Editing a minibinder against TNF receptor associated factor 4

The starting design was an 89-residue minibinder that laid its first strand alongside a strand of its target, TNF receptor associated factor 4.

Target: LPAGCNRSGLCPALSLLAPFYTHRYGYKLQVSAFLNGNGSGEGSHLSVYIRVLPGAYDNLLEWPFSHRVTFSLLDQSDPSLAKPQHVTETFRPDPNWKNFQKPGAARGSLDESALGFGYPRFVSHQDIRKRNYVRDDAIFIRASVEIPQKILA

Starting binder: DSDSFLVVIIRIKLTDDDNSIVIVADTYGDRTVSVYYYDDDGDYVEKEIELDDDVDSIQVVKSYDDDDNKTIRFYVDNDDDDTYDVDVN

The two are predicted to dock like this:
Amino acid sequence: LPAGCNRSGLCPALSLLAPFYTHRYGYKLQVSAFLNGNGSGEGSHLSVYIRVLPGAYDNLLEWPFSHRVTFSLLDQSDPSLAKPQHVTETFRPDPNWKNFQKPGAARGSLDESALGFGYPRFVSHQDIRKRNYVRDDAIFIRASVEIPQKILA
Amino acid sequence: DSDSFLVVIIRIKLTDDDNSIVIVADTYGDRTVSVYYYDDDGDYVEKEIELDDDVDSIQVVKSYDDDDNKTIRFYVDNDDDDTYDVDVN
Repeated sequence: LPAGCNRSGLCPALSLLAPFYTHRYGYKLQVSAFLNGNGSGEGSHLSVYIRVLPGAYDNLLEWPFSHRVTFSLLDQSDPSLAKPQHVTETFRPDPNWKNFQKPGAARGSLDESALGFGYPRFVSHQDIRKRNYVRDDAIFIRASVEIPQKILA
Repeated sequence: DSDSFLVVIIRIKLTDDDNSIVIVADTYGDRTVSVYYYDDDGDYVEKEIELDDDVDSIQVVKSYDDDDNKTIRFYVDNDDDDTYDVDVN
């Protein structure tokens, strides 16, 4: 993890988060978050991204990765008192994007986009302070990956 | 039968603190939720939480931190709408 970044939101901090698998024998993914923003959101927004990493089961999976991904900044309001109003953004990877193709056989085939895909202007710094997105000096980002149960005809 | 979701929840502190990472996986009728984080020593930790019932959805409700304890409370949408606390120290 980057040391010293994000203390006051004055540097472009990258939070390197633990990677995870979508399910047993699934894709290996990783979320990145920039409290002080990245790209077009630098200095003004929270940025959030997700990428596909080389996983142990990639030869068993369908490529490109095409599952719908939803990011939410969670409203920490007490649901018994008010309905939470999360900030939400959803995408489905474009099949033409290189960053969601099967990780290459050669190590140097890692794509140019180390971050994958996401929202550089996910939530502005002004908007983060609204409602109860911040509580106890913390925010929560939820990343949901849709796993279709339907069998295609 | 219905759509299934993997749910990953990430806590980010806004000031200079360790980045606690909470990953909560809602998987396919297993009645388990996995929580992943780096502990106070910087070691990668995985915890599994066994649930009483099948899970429709998971959302974080609240974070509780004090000097010695970091706790995440999350909500499981099921027949009873249960809440769980997980220590992520």

All structures and binding effects came from computation rather than measurement. Backbone hydrogen bonds ran from binder S4, L6, V8, I10, I12 and L14 to the target stretch between I147 and D137. Binder V8 leaned on target F20, binder I9 on target F140, and binder L14 on target L35, V134 and I139. This design was the first template, meaning the best so far, on which each mutant was built.

1. With F5Y and D40G, predicted affinity held steady. Binder F5, in the opening loop, had touched only target E146, whereas tyrosine also reached S144 and V145. Loop position 40 made no lasting contact either way, and the wider footprint brought no net gain.

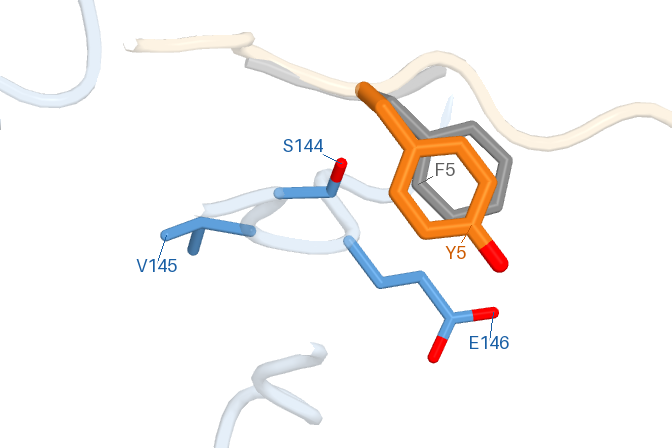
F5Y with target S144, V145 and E146, showing the old side chain in gray, the new in orange and the target in blue. In every panel, a dashed line is a polar contact in that particular model; the discussion ignores those that don't recur across predictions.

2. The computed affinity conferred by V61I and I72R roughly equalled the template's. These positions, on the binder's fifth and sixth strands, did not engage the target before or after, which may explain why even a new charge was tolerated.

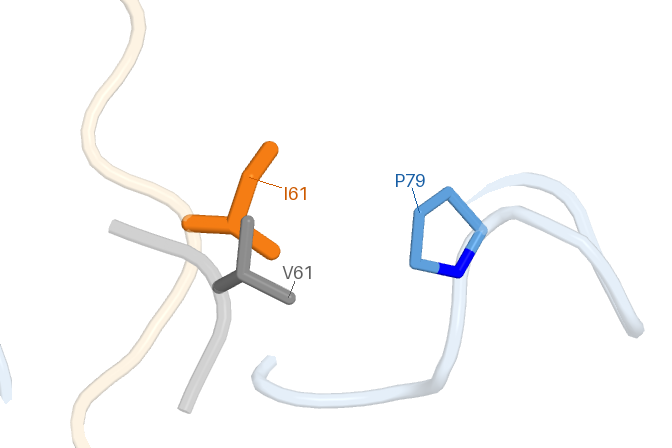
V61I with target P79.

3. The D16F and I21V mutant was predicted to bind far worse. Neither binder D16, in a loop, nor I21, on the second strand, had held on to the target, and the mutant could not be placed reliably. The contacts therefore left the loss unexplained.

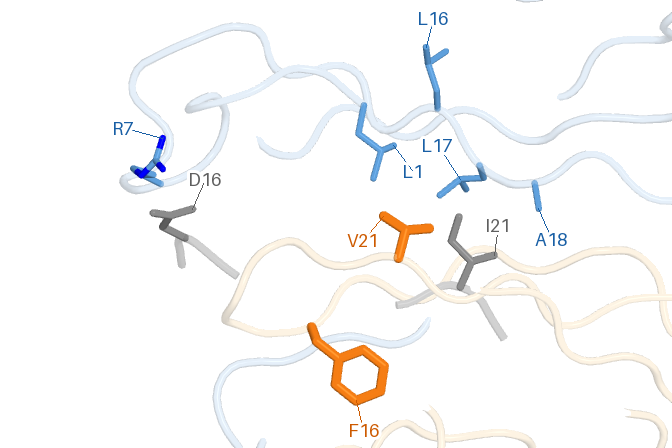
D16F and I21V laid onto the template's pose, with target L1, R7, L16, L17 and A18.

4. Judged against the template, the modelled hold of the I12V and L14S mutant was neither firmer nor looser. Serine gave up the leucine's hydrophobic contacts, but the binder shifted: its V12 met target L35 and switched backbone partners from I139 to D137. Valine seemingly stood in for the missing leucine.

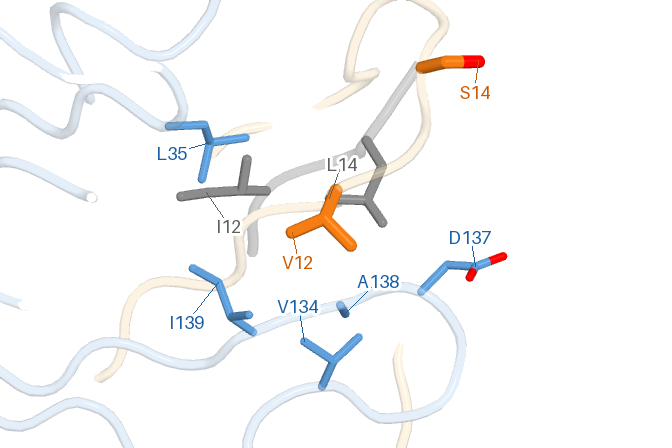
I12V and L14S, with the old binder laid onto the new pose beside target L35, V134, D137 and I139.

5. When the binder carried T15I and D16W, its expected affinity fell sharply. Binder T15 had hydrogen-bonded to target D137, and isoleucine lacks its hydroxyl. That might have mattered, but no trustworthy pose emerged, and this mutant also shared the loss of D16 with the third.

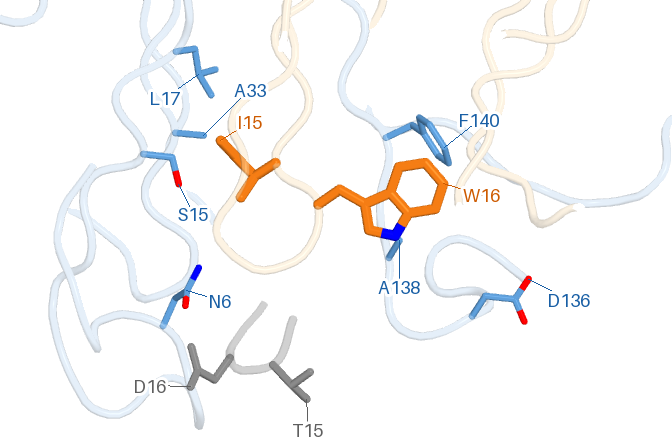
T15I and D16W laid onto the template's pose, with target residues including S15, L17, D136 and A138.

6. The predicted affinity from V8L and L14M about matched the template's. Binder L8 kept target F20 and exchanged packing against A143 for V31, while binder M14 kept target L35 and I139 but lost V134. Both stayed hydrophobic and retained their backbone bonds, which apparently sufficed.

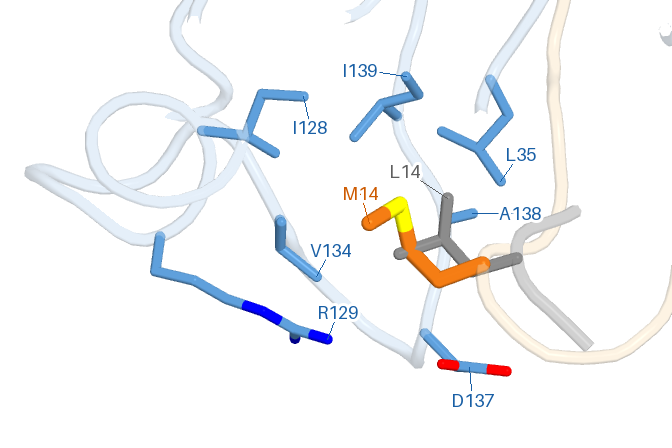
L14M with target L35, V134, D137 and I139.

7. The Y75F mutant was computed to bind about as well. This sixth-strand position had no stable target contact with or without its hydroxyl. Elsewhere, binder I12 stopped packing against target I139, at no evident cost.

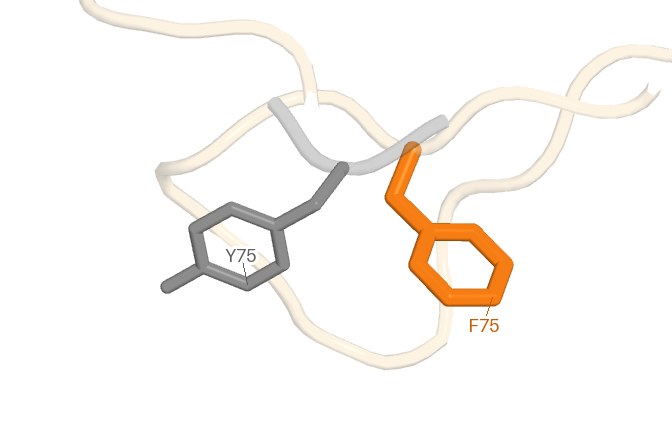
Y75F, with no target residue near enough to draw.

8. With S4T and L14Y, the predicted grip was no tighter or slacker than the template's. Binder T4 preserved the backbone bond to target I147, and Y14 reproduced the leucine's contacts. The patch around target L35 evidently had room for a ring.

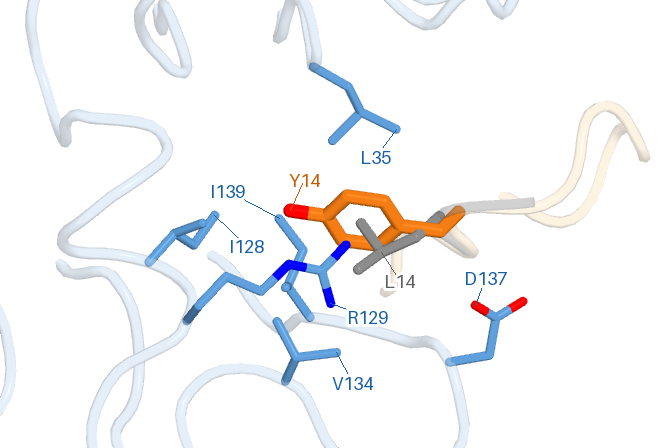
L14Y with target L35, V134, D137 and I139.

9. Given S4T alone, modelled affinity stayed level. This binder loop residue met target I147 through its backbone, so an extra methyl group presumably mattered little. The result also suggested that L14Y had itself been near neutral.

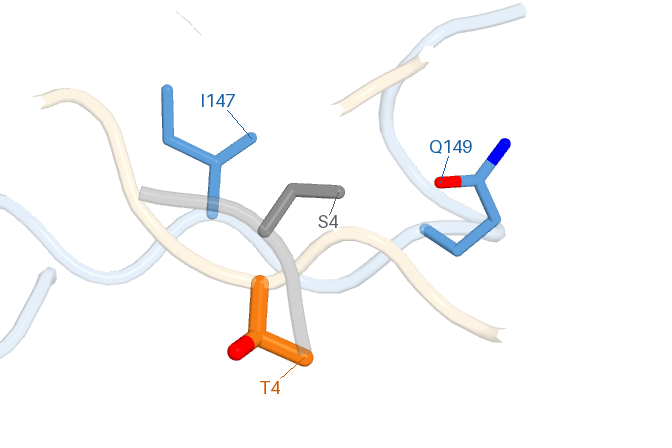
S4T with target I147 and Q149.

10. The affinity expected from R11N and D16L trailed the template's. Binder R11, on the first strand, had rested on target A138 and F140, whereas asparagine only grazed L74, I141 and R142. Binder L16 now paired with target D137, and binder L6 with target I147. The strand had apparently slipped by two residues, perhaps because the new leucine competed for the site of binder L14.

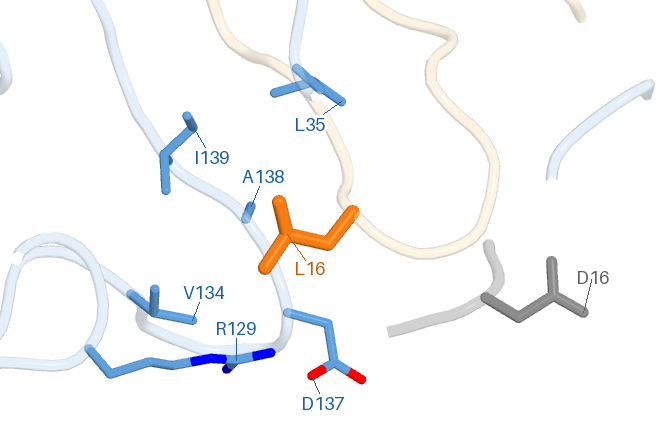
D16L, with the old binder laid onto the new pose beside target L35, V134, D137 and I139.

11. The V7Y mutant was predicted to bind much like the template. Binder V7, on the first strand, had lain against target R142, and tyrosine added S144. Extra bulk beside these polar residues seemed to offer little.

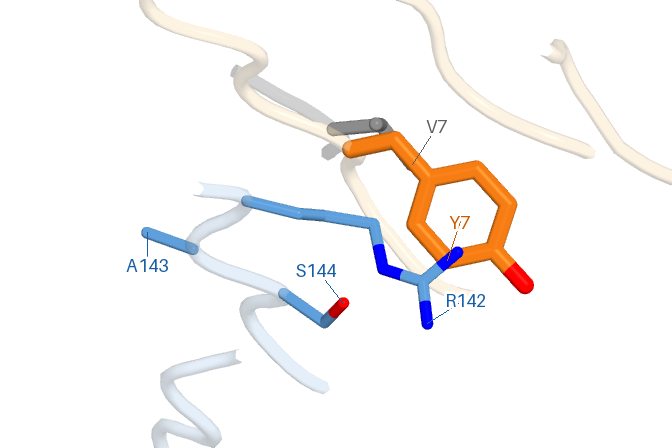
V7Y with target R142, A143 and S144.

12. Against the template, the Q59N mutant's computed hold was firmer. Glutamine, on the binder's fifth strand, had found no regular partner, but the shorter asparagine hydrogen-bonded to target R142. The pose also shifted, giving binder K13 a salt bridge to target D136 and bringing binder Y75 onto target P79, while some packing was lost elsewhere. The gain may have reflected this whole rearrangement, and the mutant became the template.

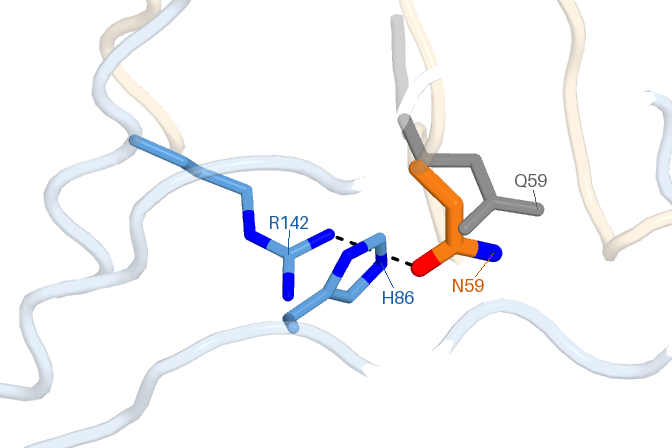
Q59N with target H86 and R142.

13. Once the binder carried L6P and V7S, predicted affinity rose. Binder P6 gave up target F20, kept T22 and the backbone bond to V145, and added packing against V145 and I147. Binder S7 touched target S144 as well as R142. Proline may have stiffened the approach to the first strand, and serine may have suited its polar neighbors, but neither was tested alone. Both were carried forward.

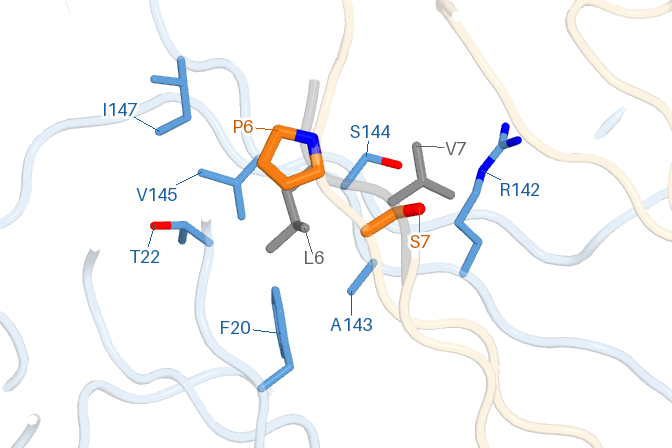
L6P and V7S with target F20, T22, R142, S144, V145 and I147.

14. The modelled affinity conferred by I12V and T27E exceeded the template's. Binder V12 kept its contact with target L16 and its backbone bond to I139, though it no longer packed there. Binder loop position 27, previously unengaged, now lay against target Y21 and hydrogen-bonded to the backbones of Y21 and H23, while binder Y28 reached target R24. This new foothold plausibly outweighed the loss of the bond from binder N59 to target R142, although the edits were not separated. Both joined the template.

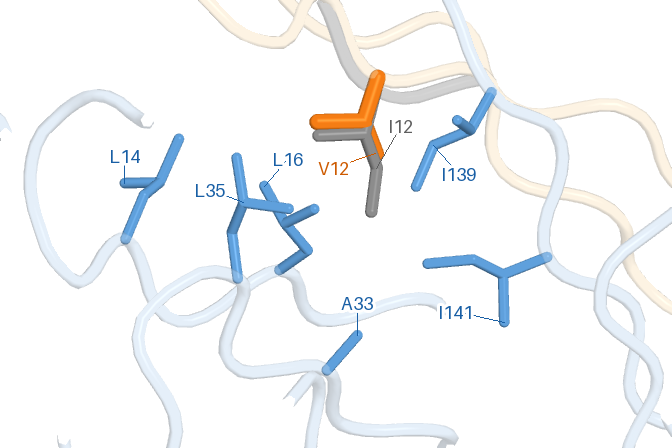
I12V with target L16, L35, I139 and I141.

15. The K13R and K62L mutant was expected to bind far worse. Binder K13 had bonded to the backbone of target D136 and touched D137 and A138; arginine made only a salt bridge to D136. On the fifth strand, binder L62 traded target Q76 for F140 and removed a like charge near R135. These exchanges looked reasonable locally, but binder E27 lost target Y21 and H23, a possible cause of the drop.

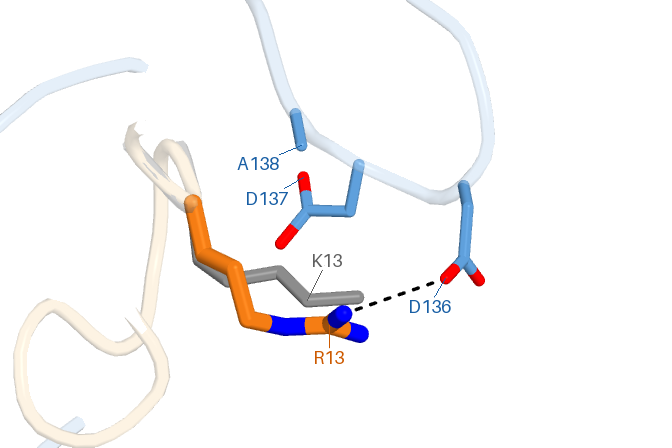
K13R with target D136, D137 and A138.

16. Compared with the template, the V12I and L14N mutant had a looser predicted hold. Binder I12 added target L35, but N14 kept only the backbone bond to target D137, surrendering the packing against L10, L35, V134 and I139. Binder K13 and T15 lost bonds too. A polar residue at 14 had been tolerated in the fourth mutant, perhaps because a shifted pose compensated there.

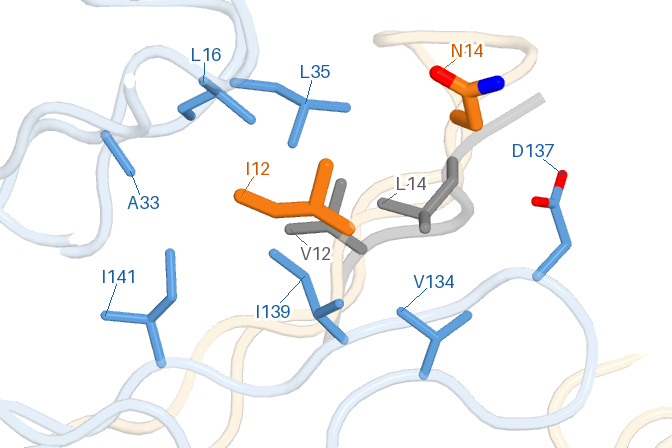
L14N and V12I with target L16, L35, V134, D137 and I139.

The best design was the fourteenth mutant, carrying L6P, V7S, I12V, T27E and Q59N. It was predicted to bind far better than the start, with a confidently modelled interface.

Final binder: DSDSFPSVIIRVKLTDDDNSIVIVADEYGDRTVSVYYYDDDGDYVEKEIELDDDVDSINVVKSYDDDDNKTIRFYVDNDDDDTYDVDVN

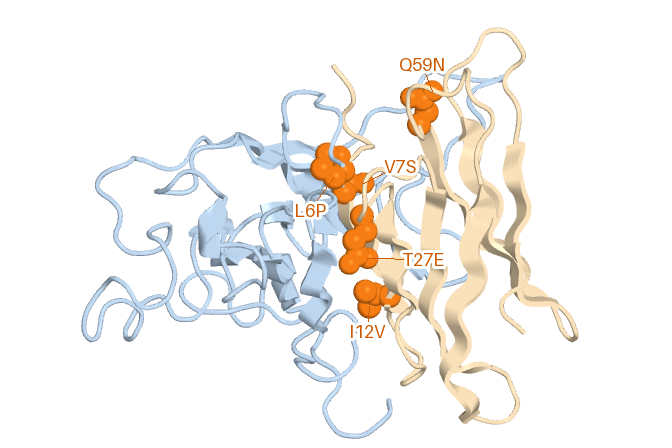
The final complex, with the target pale blue, the binder pale orange and the side chains that differ from the start as orange spheres.

What did this target want? The predictions favored a binder whose residues 6 to 14 paired with the target backbone from V145 to D137, presenting hydrophobic side chains at 8, 9, 10, 12 and 14. Enlarging those at 8 and 14 brought no gain. They also favored proline at binder 6 together with serine at 7, glutamate at 27 beside target Y21 together with valine at 12, and a short amide at 59, with the fifth strand resting against target Q76 and F140.

The combinations to avoid, by these predictions, were those that replaced binder D16 with a large hydrophobic residue, stripped the packing at 14 without a substitute, or detached E27 from the target. Each warning came from paired edits, so none could be pinned on one residue.